Scientist: A tryptophan, the bulkiest amino acid, stands out in a loop of our target, Repressor protein C2 from Gammaproteobacteria. The binder is a nanobody, numbered sequentially along its chain.

The target is MFSEVDKWVDTSLKVGDNSFALEVKGDSMTNPNGLPTIPEGATVIVDPDAEPRHGKIVIARLDGTNEATVKKLVIDGPQKFLVPLNPRYPNIPINGNCLIIGVVKGVQYEL

The starting design is DVQLQASGGGSVQAGGSLRLSCVASQNIKDFYLVGWYRQVPGSQRERVALIFLGIIDYAGSVEGRFTISRDNAKNSIYLQMNNLKPEDSAVYYCRAKDEGSYWGQGTQVTVSS

How do they meet?

Colleague: Every structure and outcome here comes from computer prediction, with nothing measured in a lab. In CDR2, binder L50, F52, I55 and D57 cover a hydrophobic patch formed by target F20, L22 and I101, while binder L53 lies against target R61, N66, A68 and I101. In CDR1, Y32 rests on target R61, L99 and I101, and L33 on P48. Framework R45 and R47 hydrogen-bond to the target's N18 loop, and CDR3's R95 forms a salt bridge with target D49.

Scientist: What does the CDR2 mutation G54T do?

Colleague: It ranks lower, so the starting design remains the incumbent. The glycine has no steady target contact, yet with threonine the complex cannot be placed confidently. Perhaps the loop needs a backbone shape that glycine adopts more easily.

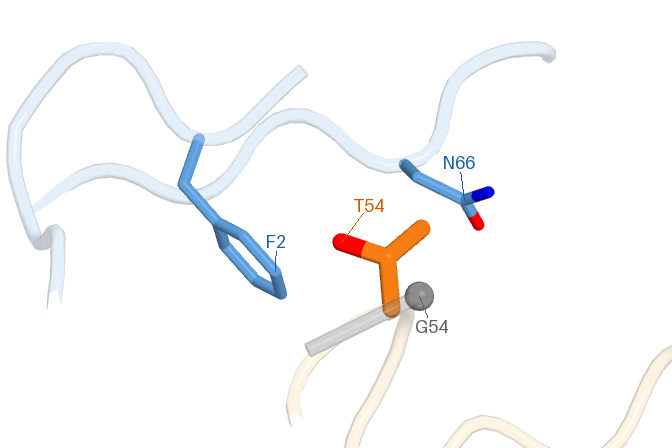
G54T near target F2 and N66, with the old side chain gray, the new one orange and target residues blue. The close-ups each come from a single predicted structure, whose polar contacts are dashed; the text follows the consensus of the predictions, so the two can differ.

Scientist: How about Y32E+F52Y+E99K, one mutation in each CDR?

Colleague: A large predicted loss, with no reliable pose. Y32E puts a charge where a ring covers target L99 and I101, F52Y adds a hydroxyl at the hydrophobic patch, and E99K reverses a charge beside target L99. Any of them could be responsible.

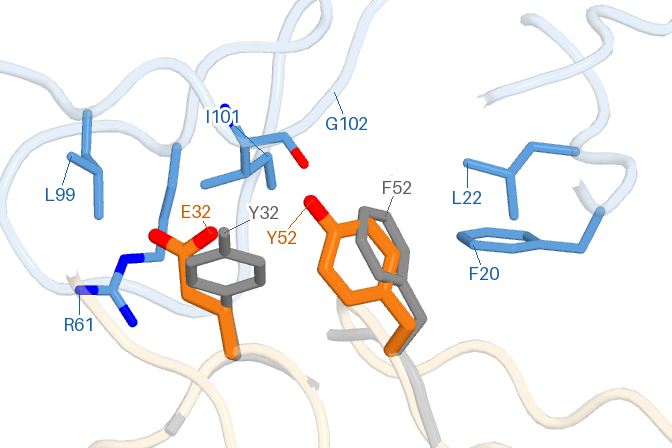
F52Y and Y32E laid onto the earlier pose, with target F20, L22, R61, L99, I101 and G102.

Scientist: And Y32F alone?

Colleague: It is predicted to be neutral, and the incumbent stays. Phenylalanine keeps the contacts with target R61, L99 and I101, although binder L53 loses touch with target A68. The ring appears to do the work here, with little help from the hydroxyl.

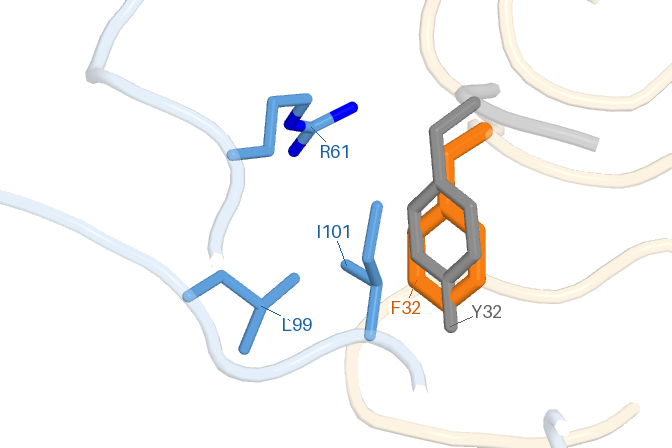
Y32F beside target R61, L99 and I101.

Scientist: What comes of L53F+R95I?

Colleague: That design ranks far lower. No dependable arrangement emerges. Isoleucine cannot make R95's salt bridge with target D49, and phenylalanine may crowd the spot L53 fills between target R61, N66, A68 and I101. The two effects cannot be separated.

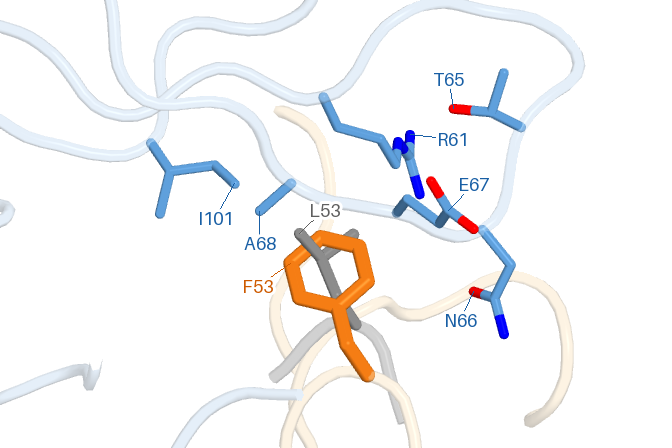
L53F among target R61, T65, N66, E67, A68 and I101.

Scientist: Where does K29E+D57I land?

Colleague: It brings a predicted gain and becomes the incumbent. Position 29, in CDR1, has no steady target contact before or after. In CDR2, D57 lies against target F20, whereas I57 reaches both F20 and the tryptophan, W8. A hydrocarbon side chain plausibly suits those rings better than a carboxylate, which is costly to shield from water, but K29E may contribute too.

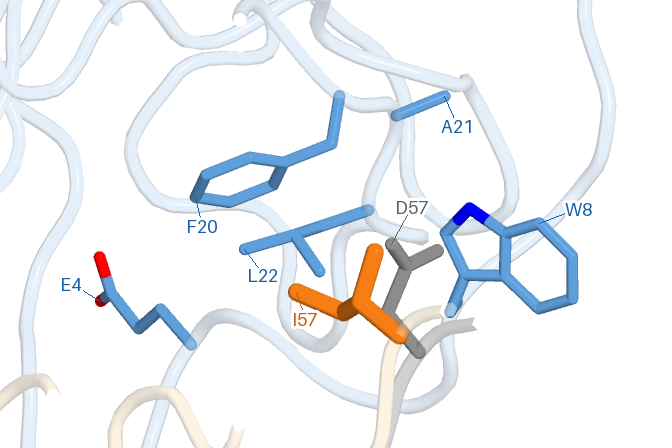
D57I with target E4, W8, F20, A21 and L22.

Scientist: Does something as small as I55V matter?

Colleague: Yes, it is predicted to be strongly deleterious. In the incumbent, this CDR2 isoleucine sits against target D6, K7 and L22. Valine gives those up and touches E4 instead. Being one carbon shorter, it may simply fail to reach the hydrophobic patch at L22.

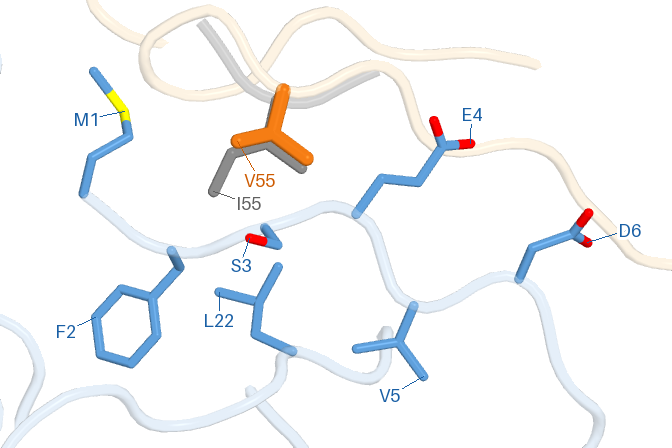
I55V with target M1, F2, S3, E4, V5, D6 and L22.

Scientist: What about Y32F+I55P+R95E?

Colleague: The predicted loss is large, and the pose becomes uncertain. Y32F was neutral alone on the starting design, so suspicion falls on the others. Proline constrains the CDR2 backbone and removes the side chain that meets target L22, while glutamate at 95 would face target D49 with a like charge.

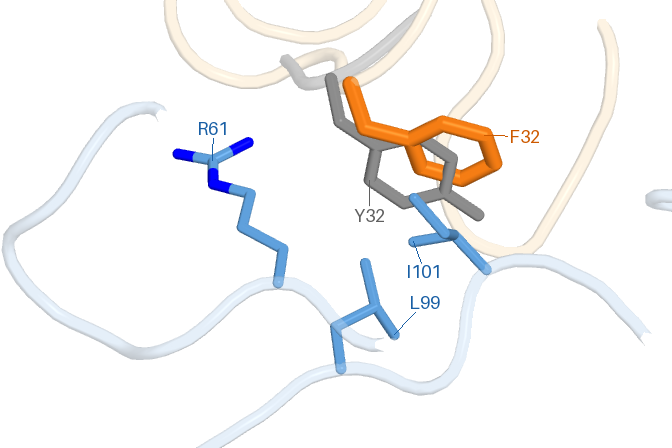
Y32F next to target R61, L99 and I101.

Scientist: How does F31L+Y32N+L50K fare?

Colleague: It ranks well below the incumbent, without a trustworthy pose. CDR1's F31 only grazes target R61, so the other two look more disruptive. Asparagine replaces the ring over target L99 and I101 with a small polar group, and lysine brings a charge to where L50 meets target F20.

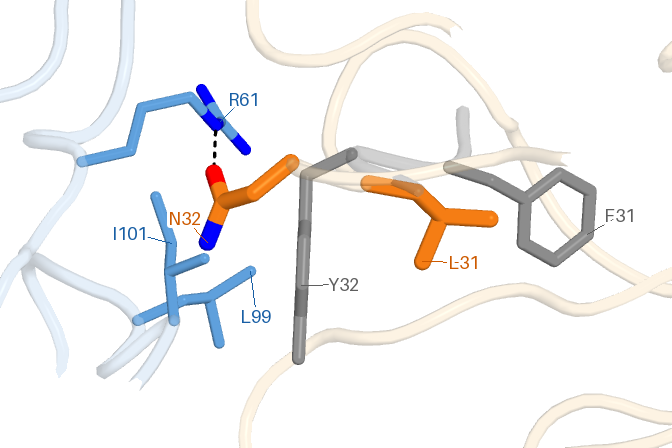
Y32N and F31L near target R61, L99 and I101.

Scientist: And F31D+L53I+I56T?

Colleague: Another large predicted loss, with the binder's placement unresolved. F31 and CDR2's I56 only brush target R61 and W8, respectively, and both become more polar. L53I stays hydrophobic but moves the branch closer to the backbone, which could spoil the fit against target R61, N66 and I101. No single cause is isolated.

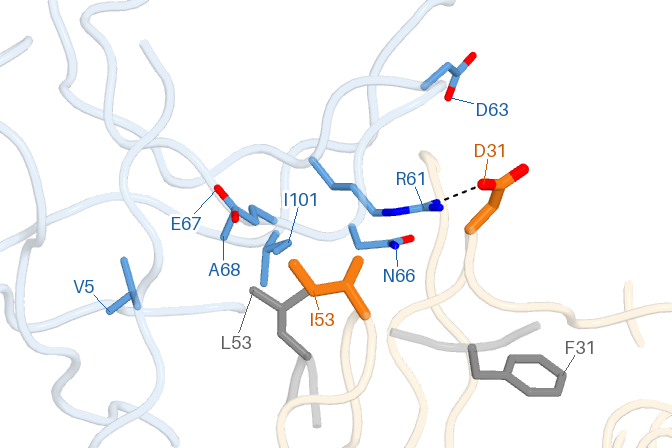
L53I and F31D with target V5, R61, D63, N66, E67, A68 and I101.

Scientist: What happens with Y32F+I55S+I57F?

Colleague: It is predicted to be highly deleterious. There is no credible pose to inspect. Serine is smaller and more polar than the valine that already fared badly at 55, and a ring at 57 may fit poorly against target W8 and F20.

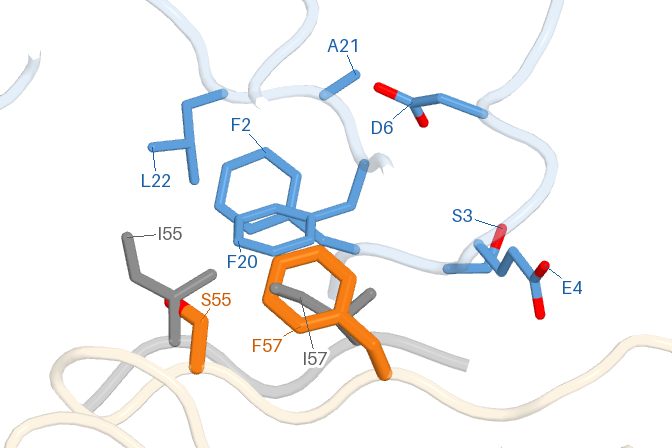
I57F and I55S with target F2, S3, E4, D6, F20, A21 and L22.

Scientist: What is the effect of D30N, in CDR1?

Colleague: This design ranks higher and takes over as the incumbent. D30 makes only glancing contact with target R61, while N30 has a backbone hydrogen bond to it. Removing a negative charge near an arginine is not an obvious way to improve things, so the benefit may be indirect, through how the loop settles.

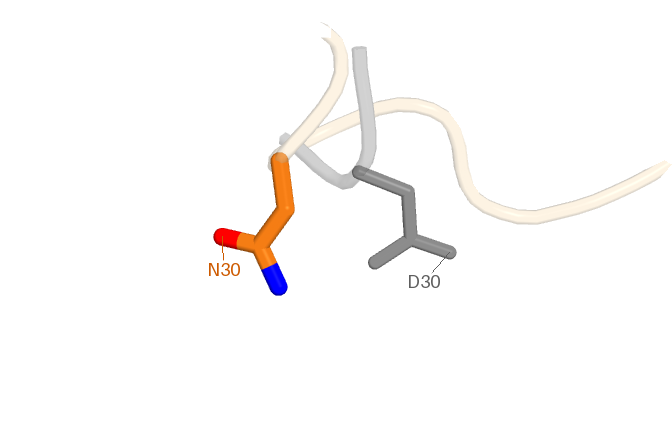
D30N, with no target residue close enough to be drawn.

Scientist: Then N30I+I55Y+I57F?

Colleague: It ranks much lower. I30 keeps the backbone bond to target R61, which evidently does not require asparagine. Y55 holds on to target L22 and picks up F2, but lets go of D6, K7 and W8, and F57 also loses W8. Binder R47 and L50 come off target F20, and binder R45 loses its bond to N18. The bigger rings may be shifting that whole face of the nanobody.

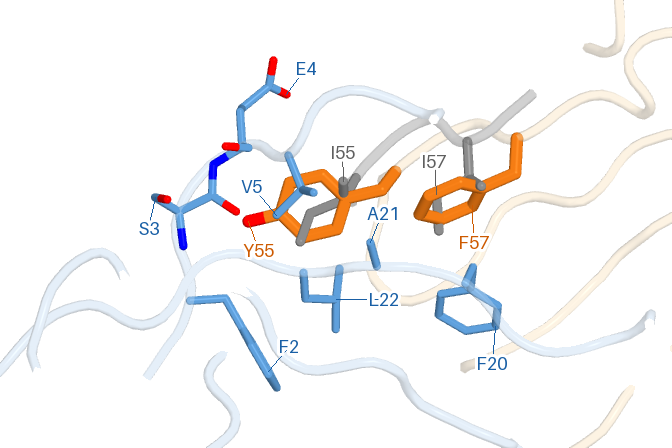
I55Y and I57F with target F2, S3, E4, V5, F20, A21 and L22.

Scientist: How does V34L+E99Y+S101D compare?

Colleague: It is predicted to be beneficial, and all three mutations enter the incumbent. Binder positions 34, in CDR1, and 101, in CDR3, make no steady target contact either way. Y99 retains the contact with target L99 and adds a hydrogen bond to target D63, although binder Y32 slips off R61. Tyrosine offers a ring to the leucine and a donor to the aspartate, which glutamate would repel. That is the likeliest explanation, but the mutation is never tested alone.

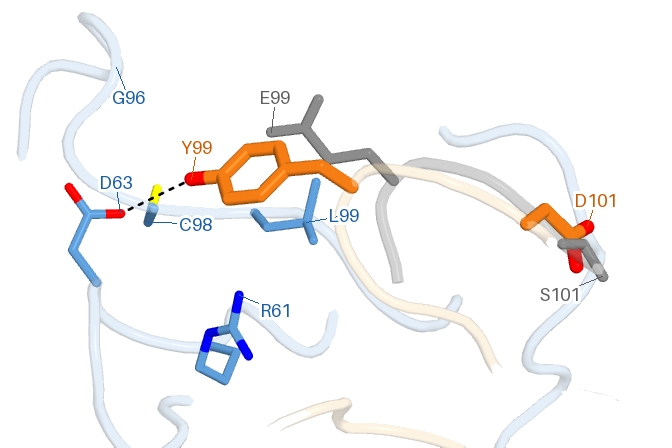
E99Y and S101D with target R61, D63, G96, C98 and L99.

Scientist: What do you see for I57Y+Y58F+D98E?

Colleague: A steep predicted loss, and no convincing pose. In the incumbent, CDR3's D98 forms a salt bridge with target R61, and the longer glutamate might misplace that charge. CDR2's Y58 only skims target W8. Position 57 again receives a ring against W8 and F20, though always in company with other mutations.

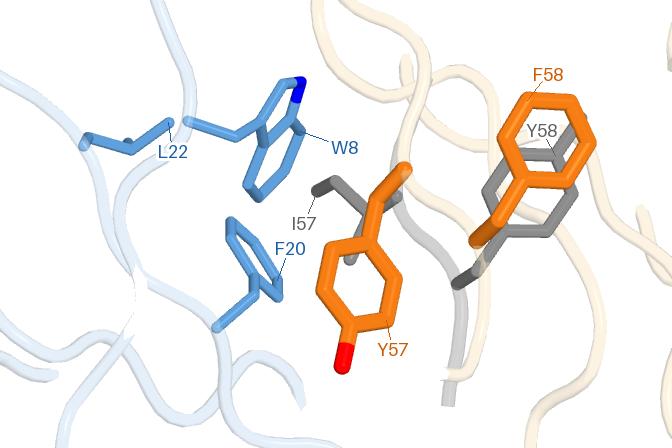
I57Y and Y58F near target W8, F20 and L22.

Scientist: How is Y32W on its own?

Colleague: It ranks far below the incumbent. Tryptophan keeps target L99 and I101 and even regains R61, while binder L53 loses target N66. Those contacts hardly explain so large a drop. Since phenylalanine was tolerated, the double ring may be too bulky.

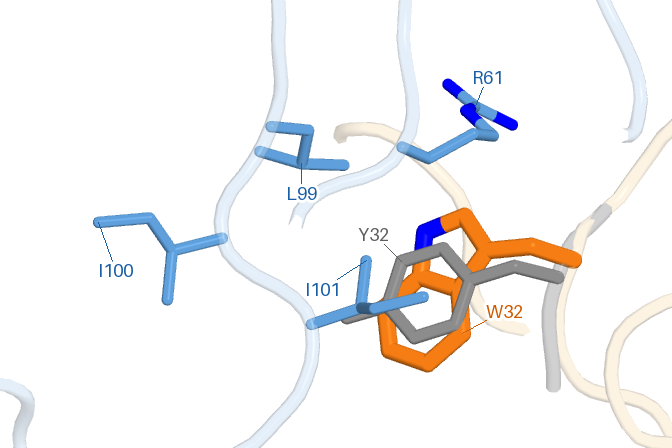
Y32W with target R61, L99, I100 and I101.

Scientist: And G54F+R95K+D98S?

Colleague: It is predicted to be severely deleterious, leaving the pose in doubt. Phenylalanine replaces the flexible glycine that just touches target N66, and serine cannot form D98's salt bridge with target R61. Lysine keeps the charge facing target D49 but lacks arginine's reach and forked hydrogen bonding. All three are plausible causes.

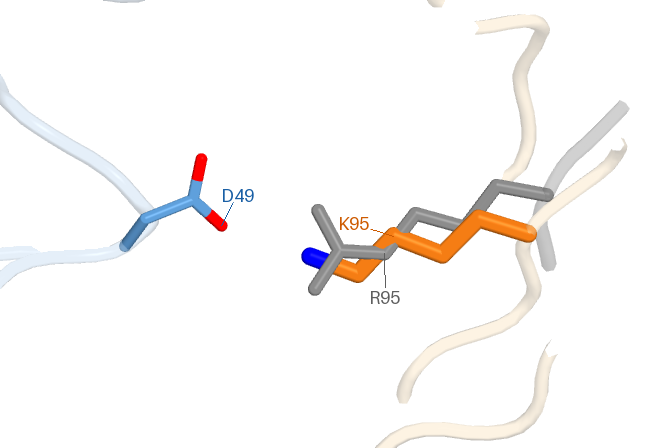
R95K beside target D49.

Scientist: Which design is best overall?

Colleague: The one carrying K29E+D30N+V34L+D57I+E99Y+S101D. It ranks far above the start, though its predicted interface is only moderately confident.

Its sequence is DVQLQASGGGSVQAGGSLRLSCVASQNIENFYLLGWYRQVPGSQRERVALIFLGIIIYAGSVEGRFTISRDNAKNSIYLQMNNLKPEDSAVYYCRAKDYGDYWGQGTQVTVSS

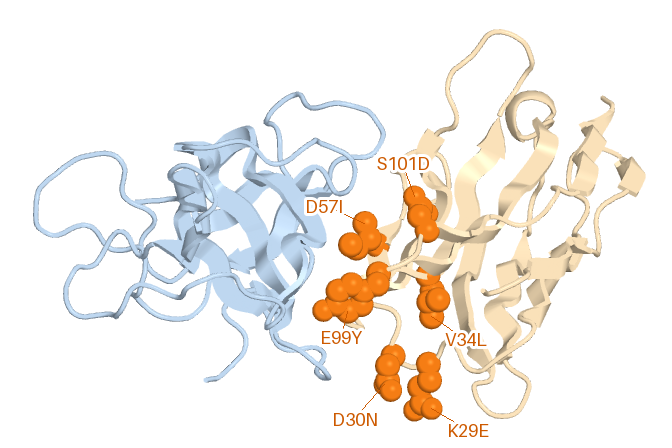
The whole final complex, target pale blue and binder pale orange, with side chains that differ from the start as orange spheres.

Scientist: So what does this target want from a binder?

Colleague: The predictions favor closely fitted hydrophobic side chains over target W8, F20, L22 and I101. CDR2 supplies them through L50, F52, L53, I55 and I57, with the clearest evidence for isoleucine at 55. They also favor a single aromatic ring at binder position 32, over target L99 and I101, and glycine at 54.

Around that core, the best design matches polar partners: binder R95 with target D49, D98 with R61, Y99 with D63, and framework R45 and R47 with the N18 loop. Neutral asparagine is preferred to aspartate at binder position 30.

The clearest things to avoid are valine at 55, tryptophan at 32 and threonine at 54. Rings at 55 or 57, charges in the hydrophobic core and disturbed salt bridges also look unfavorable, though that evidence comes only from combined mutations.